User: This site on the cell envelope protein TolA asks a binder to suit three surfaces at once: a greasy, leucine-rich helix, a loop with exposed backbone, and helices crowded with both charges. Which side chains meet those demands?

Target sequence: MNFIKPTLATALLGLSALTFGAHAQSIMTPKEIDAQYNSDQKRCDALKGNDKDVCQTQAKATRDNAKADAKQAKEQAESRHDATKEKRDNDYKVAKEKCDVMSGNAKDACMADAKTRYGK

Starting minibinder: NSEEDAEELSSAMAVIADYASRAEEEAEEAGPKSVTATKLLGRISSLRGVIARAKAHPEDFEQNEDEFLDALVKFLHAVDDFEDDQ

A model of the two together, with the target as the first chain:
Amino acid sequence: MNFIKPTLATALLGLSALTFGAHAQSIMTPKEIDAQYNSDQKRCDALKGNDKDVCQTQAKATRDNAKADAKQAKEQAESRHDATKEKRDNDYKVAKEKCDVMSGNAKDACMADAKTRYGK
Amino acid sequence: NSEEDAEELSSAMAVIADYASRAEEEAEEAGPKSVTATKLLGRISSLRGVIARAKAHPEDFEQNEDEFLDALVKFLHAVDDFEDDQ
Repeated sequence: MNFIKPTLATALLGLSALTFGAHAQSIMTPKEIDAQYNSDQKRCDALKGNDKDVCQTQAKATRDNAKADAKQAKEQAESRHDATKEKRDNDYKVAKEKCDVMSGNAKDACMADAKTRYGK
Repeated sequence: NSEEDAEELSSAMAVIADYASRAEEEAEEAGPKSVTATKLLGRISSLRGVIARAKAHPEDFEQNEDEFLDALVKFLHAVDDFEDDQ
């Protein structure tokens, strides 16, 4: 009997913070973004008039979009981490409450199990 | 479907590992006297450890997910700190 694990699907969404779409697409490091921008701008120097203006505008857009993608990936990882921690804290509160009807060694064992299960 | 989910997890971890390797090259170029580069290298080592554990123990994923996200977030912050230093 195999259940589809919602936590694995949720984890894939969080891990994809550095990937986009059906094919994994790499996020560029800031150094890589700057290097590409400098290369593109150098290529634009060979053009004149509106062709140069379009080339430079595209280079700036490519740089700014890559930076936005990296920022989005970081914010998604942070948001997902915060959400999974909050859910686990809430589940721990419920598990701890169930232990409170016990006493002595039974309560201590219940509490230790709950701490281990929810990473406390 | 669990088989497709496992493949997607492995693919996503490979993308993250590749990004970490490229960041590692930049940190190594900066040299051992850079405090932020040294911290970034440490975060990369930790991230690789949690990736390896997640691959070895997929049945424990809920615990592995939290550990992994913590390492990933710390790594991303270390990249930002390193790049601000450069």

Expert: Comparing each variant with the parent sequence, meaning the best design so far, offers clues. However plausible, the structures and binding effects here are all computed, not measured.

User: Is the variant with E8R, E26K and E29A an upgrade or a downgrade?

Expert: A large predicted downgrade. In the parent's first helix, E8 rests on target L12, E26 hydrogen-bonds to target T29, and E29 forms a salt bridge with target K31. The variant cannot be placed reliably on the target. Losing acids near that lysine may hurt, but no single replacement can be blamed.

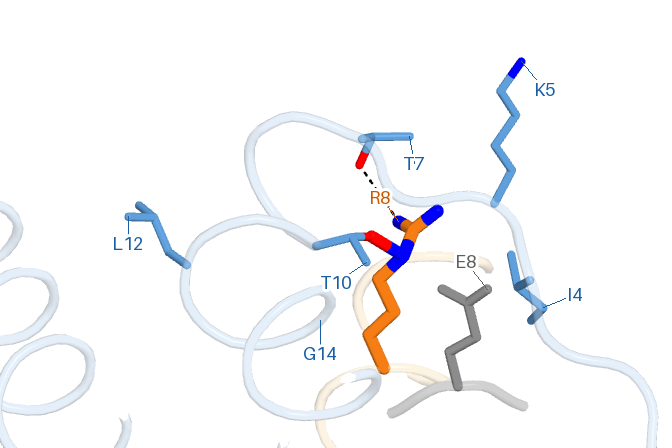
Binder E8R, old side chain gray and new orange, with target residues including T7, T10 and L12 in blue. In every panel, a dashed line is a polar contact in that particular model; the text counts only contacts that most of the models share.

User: Are R22T, D70S and L72I together a gain or a loss?

Expert: Seemingly a heavy loss, as modelled. Binder R22 ordinarily bonds to the backbone of target I27 and pairs with target E32, while D70 and L72, in the binder's third helix, touch target H81 and A77. With all three replaced, no dependable complex emerges.

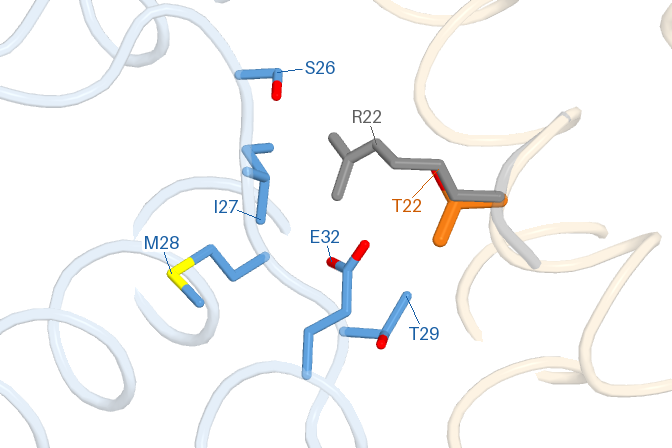
Binder R22T with target S26, I27, T29 and E32.

User: Is S11Q expected to keep, gain or lose binding?

Expert: It is expected to keep it. Neither side chain at this first-helix position holds a steady contact. Binder V73 picks up target H81 without evident benefit, and the parent sequence stays.

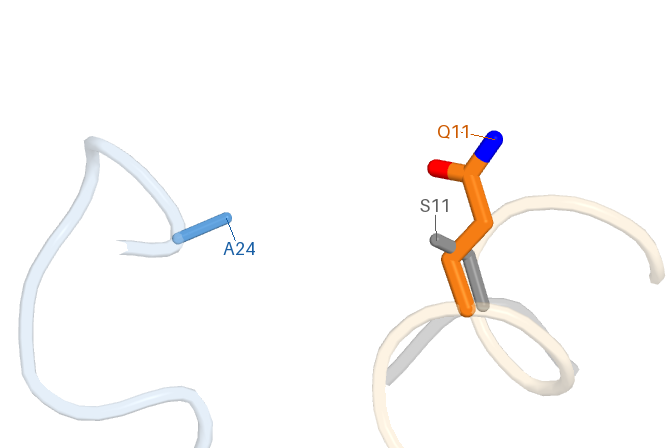
Binder S11Q with target A24.

User: Which direction does affinity move with L76V?

Expert: Sharply downward, in the prediction. Binder L76, in the third helix, lies against target K74, whereas the valine variant finds no convincing placement. Valine is shorter and less suited to helices, so it may fail to reach the lysine's hydrocarbon stem.

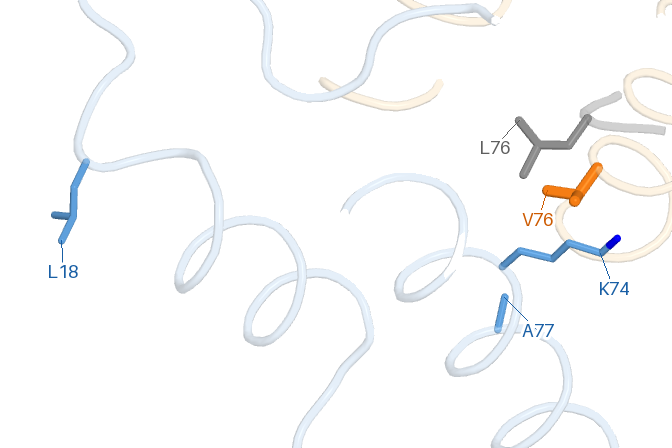
Binder L76V with target L18, K74 and A77.

User: Should F68R be avoided?

Expert: Yes, predicted binding drops steeply. Binder F68, also in the third helix, leans on target L15, while arginine finds no lasting partner. A charged group is probably a poor substitute for a ring in these greasy surroundings.

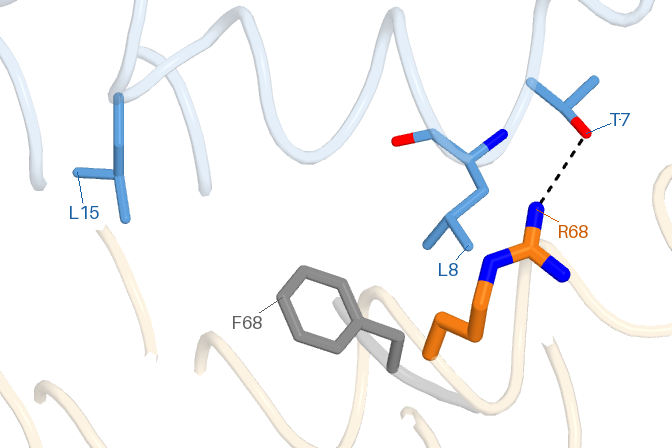
Binder F68R with target T7, L8 and L15.

User: Does the Y19I variant lose affinity?

Expert: Yes, a great deal of computed affinity is lost. Binder Y19 reaches from the first helix to target loop residues I27 and T29. With isoleucine the bound arrangement becomes uncertain, suggesting that the loop needs a broad, flat ring to rest against.

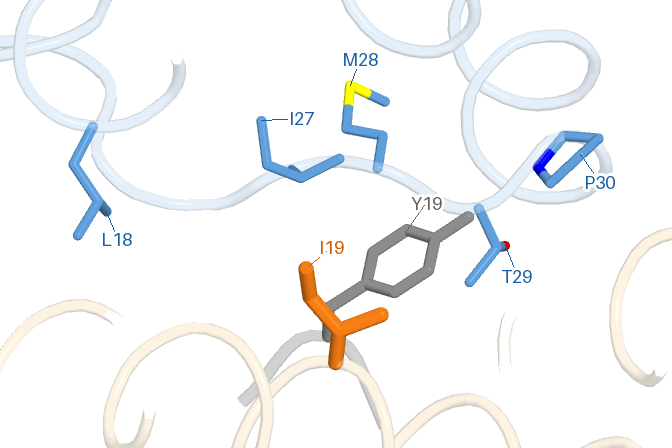
Binder Y19I with target I27, M28, T29 and P30.

User: Is I16A an upgrade or a downgrade?

Expert: A predicted upgrade, and this variant becomes the parent sequence. Binder I16, in the first helix, touches target L15 and L18, while alanine has no steady partner. The binder shifts, so its A12 and F68 leave target L15, and its E65, D66 and L69 all engage target T84. Removing bulk seems to permit a better overall seating.

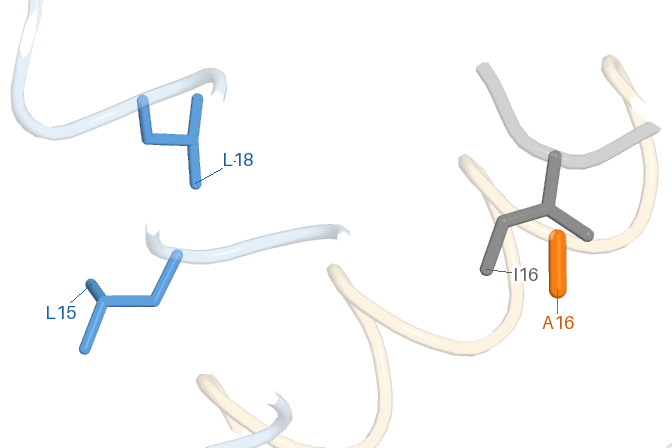
Binder I16A with target L15 and L18.

User: Is Y19F a gain or a loss?

Expert: A loss, by prediction. Phenylalanine keeps target I27 and T29 and even adds M28, so the contacts do not explain the decline. Only the hydroxyl is removed, which implies that it contributes something beyond the ring.

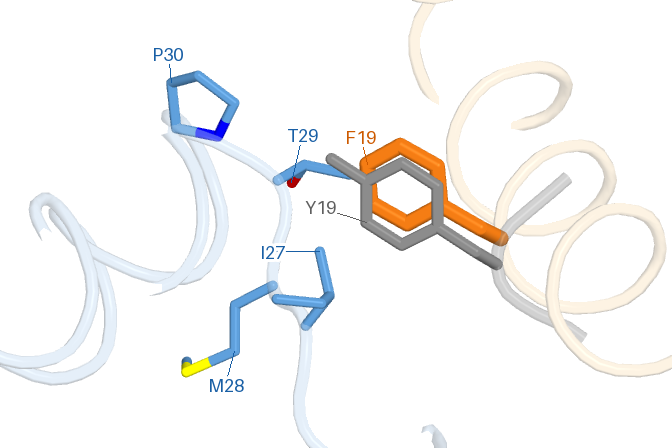
Binder Y19F with target I27, M28, T29 and P30.

User: Should V15E keep, gain or lose binding?

Expert: It is predicted to keep it. In the current parent, first-helix V15 meets target L13, while glutamate meets target A17 instead. One contact may offset the other, and valine is retained.

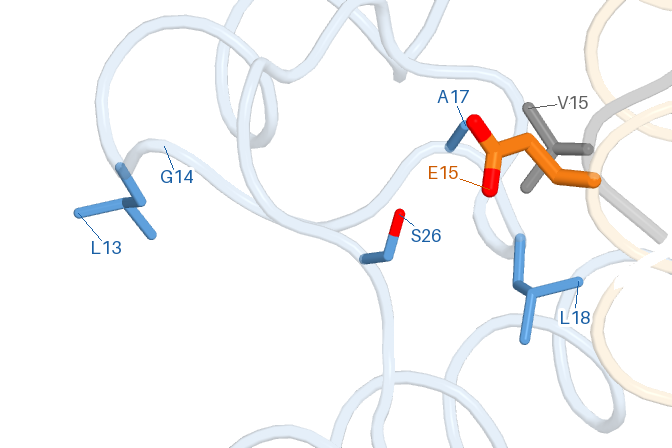
Binder V15E with target L13, A17, L18 and S26.

User: Which way does affinity move with R22K?

Expert: Far downward, as computed. Lysine preserves the links to target I27 and E32 and adds contacts with target S26 and T29. However, the binder moves, and its E26 no longer packs against target T29. Charge alone appears insufficient, and arginine's flat, multi-donor tip may set the geometry at this loop.

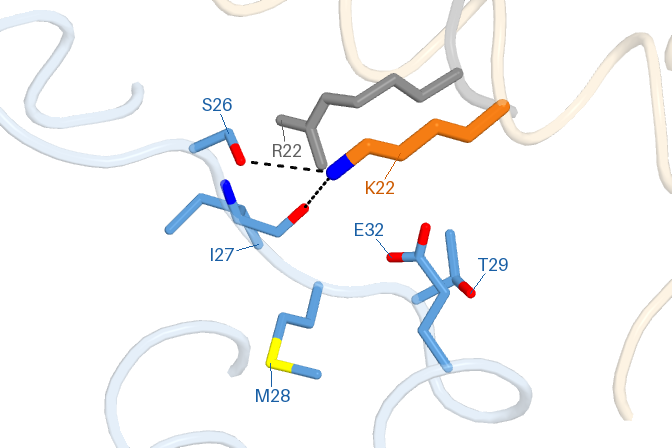
Binder R22K with target S26, I27, T29 and E32.

User: Is E83L a replacement to avoid?

Expert: Yes, modelled binding falls greatly. Both side chains, near the end of the third helix, touch target P30, but with leucine the binder repositions. The local contacts leave the loss unexplained, though this spot may prefer a polar or acidic group.

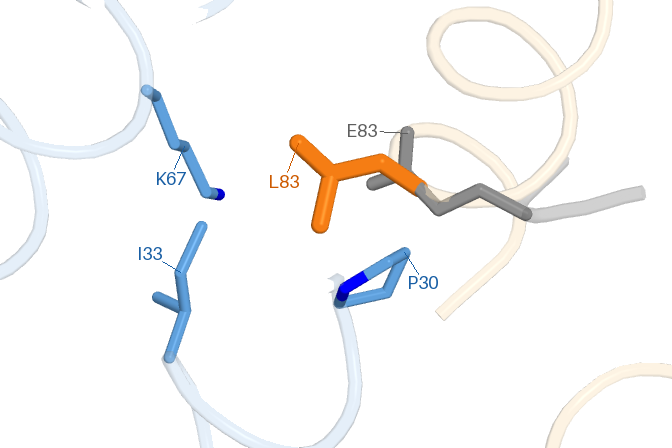
Binder E83L with target P30, I33 and K67.

User: Does S11Q lose affinity now that the parent carries I16A?

Expert: No, it gains predicted affinity and joins the parent sequence. Where serine has no stable contact, glutamine reaches target A9. Binder E8 also gains a hydrogen bond to the backbone of target L8 and a salt bridge to target R80. The same replacement is neutral in the starting design, so the shift accompanying I16A probably brings a partner within reach.

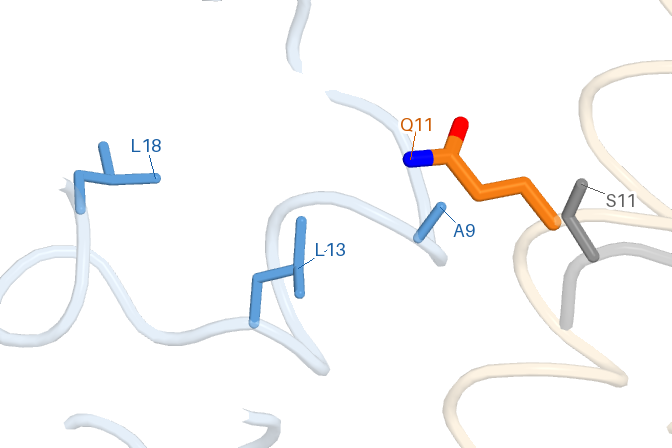
Binder S11Q with target A9, L13 and L18.

User: Is combining E8F, A16L and E26F an upgrade or a downgrade?

Expert: A severe downgrade, as modelled. Binder F8 touches target L12 but gives up the bonds to target L8 and R80. Binder F26 lies against target K31 and E32 without the hydrogen bond to T29. Binder A16 only grazes target L12, and leucine adds bulk with no steady contact. The binder shifts, and either lost polar bonds or added bulk could be responsible.

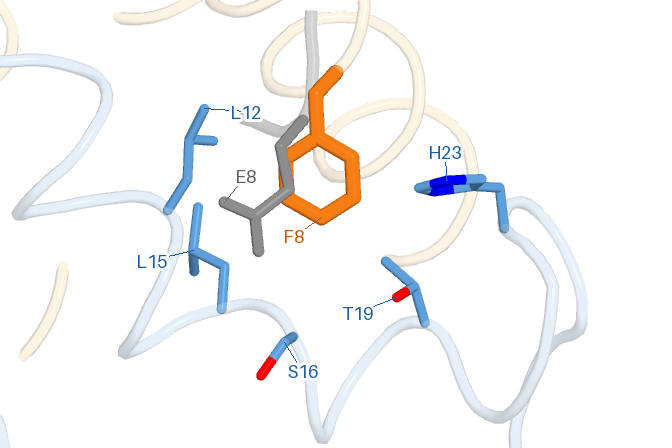
Binder E8F, with the old binder laid onto the new pose, and target L12, L15 and T19.

User: Is L72I alone a gain or a loss?

Expert: Seemingly a large loss of predicted binding. Binder L72 sits against target A77, which isoleucine hardly brushes, and binder E8 loses its bonds to target L8 and R80. The two side chains are the same size, so branching next to the backbone probably spoils the fit.

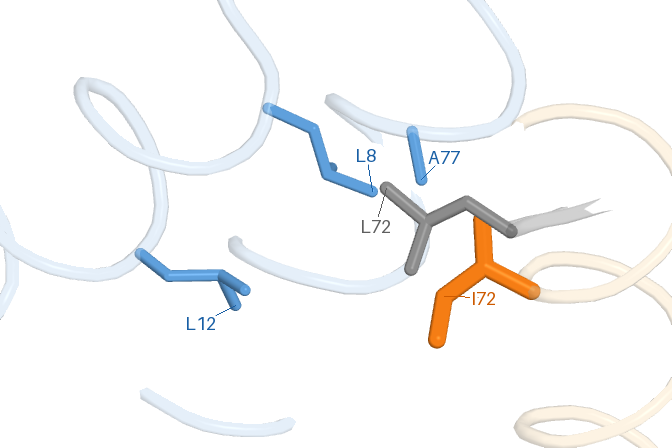
Binder L72I with target L8, L12 and A77.

User: Is E29D likely to keep, gain or lose binding?

Expert: Likely to keep it, according to the prediction. Either acid forms the salt bridge with target K31, whose flexibility presumably accommodates the shorter reach. The parent keeps glutamate.

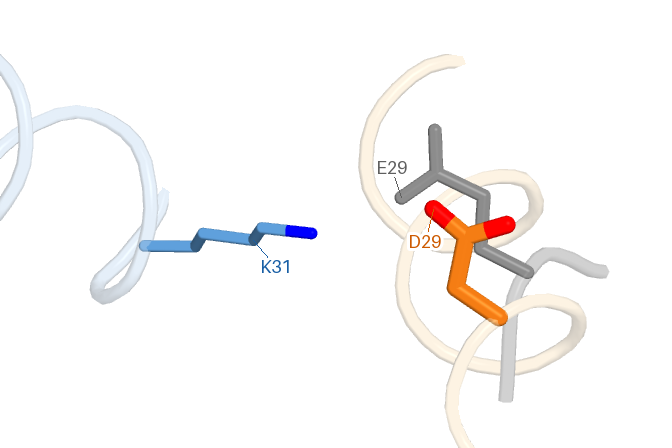
Binder E29D with target K31.

User: Where does affinity go with A12Q, D18L and H77Q?

Expert: Downward, as computed. In the first helix, binder A12 nestles against target L8 and A9, whereas glutamine bonds to target R80. Binder D18 skims target Q25 and S26, and leucine holds no contact. In the third helix, H77Q trades packing on target K74 and a hydrogen bond to E78 for a hydrogen bond to K74. The binder shifts and its E8 loses its partners. Crowding at position 12 is plausible, but is not tested alone.

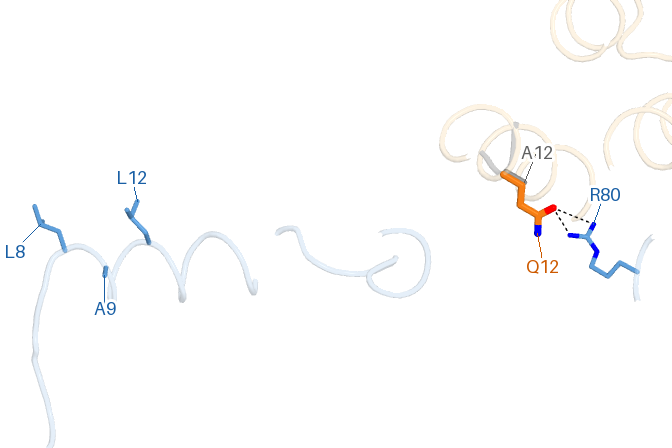
Binder A12Q with target L8, A9, L12 and R80.

User: Should the combination of Q11I, H77N and E83D be avoided?

Expert: No, it boosts predicted binding, and all three are carried forward. Binder I11 keeps the contact with target A9. Binder N77 hydrogen-bonds to target K74, where histidine bonds to target E78. Binder D83 stays on target P30, though close to the like charge of target D34. Elsewhere, binder Y19 gains a hydrogen bond to the backbone of target M28. The credit cannot be divided among the three replacements.

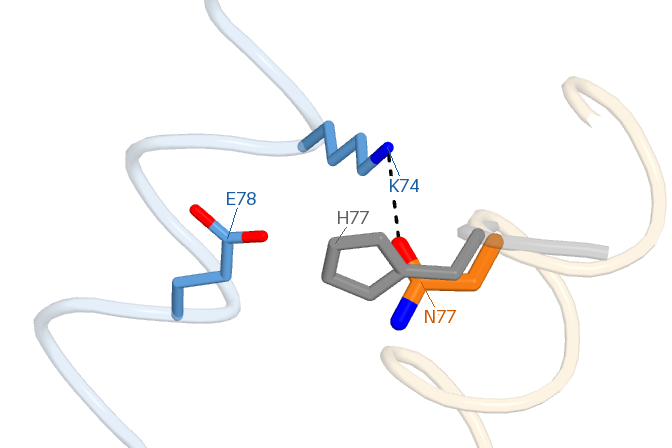
Binder H77N with target K74 and E78.

User: Which design ranks highest overall?

Expert: That variant, which differs from the start by S11I, I16A, H77N and E83D and is predicted to bind far better, in a confidently modelled complex.

Its sequence: NSEEDAEELSIAMAVAADYASRAEEEAEEAGPKSVTATKLLGRISSLRGVIARAKAHPEDFEQNEDEFLDALVKFLNAVDDFDDDQ

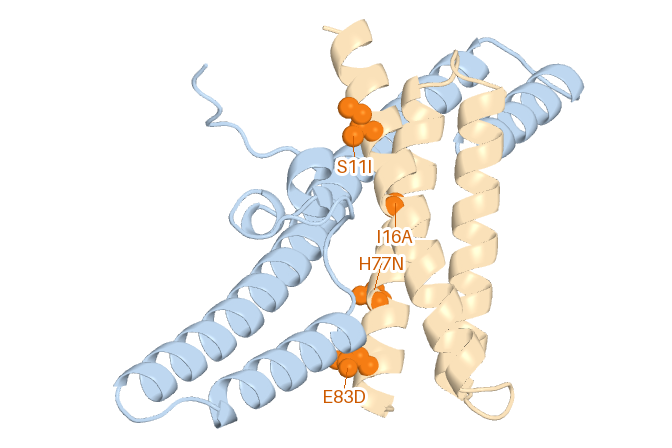
The whole final complex, target pale blue and binder pale orange, with side chains that differ from the start as orange spheres.

User: What does this target want from a binder?

Expert: At the target's loop and the helix just after it, the predictions favor tyrosine at binder position 19 and arginine at 22, both combining packing with hydrogen bonds to target backbone. Binder E26 bonds to target T29, and either acid at binder position 29 serves target K31.

Against the leucine-rich helix, they favor a small alanine at binder position 16 and, alongside it, a side chain at 11 that reaches target A9, such as glutamine or isoleucine. The best design also keeps a compact A12 and uses its E8 to link target L8 and R80, while its position 15 appears more tolerant.

Along the target's long charged helix, binder L69, L72, V73 and L76 supply a hydrophobic strip. Around it, binder E65, D66 and D80 pair with target R80, R88 and K74, and binder N77 adds a hydrogen bond. Beside target P30, an acid at binder position 83 fares better than leucine.

The predictions argue against bulk at binder position 16, arginine in place of F68, and stripping several acids from the first helix at once. They also warn against assuming that similar side chains are interchangeable, since Y19F weakens modelled binding, and R22K, L72I and L76V each weaken it greatly.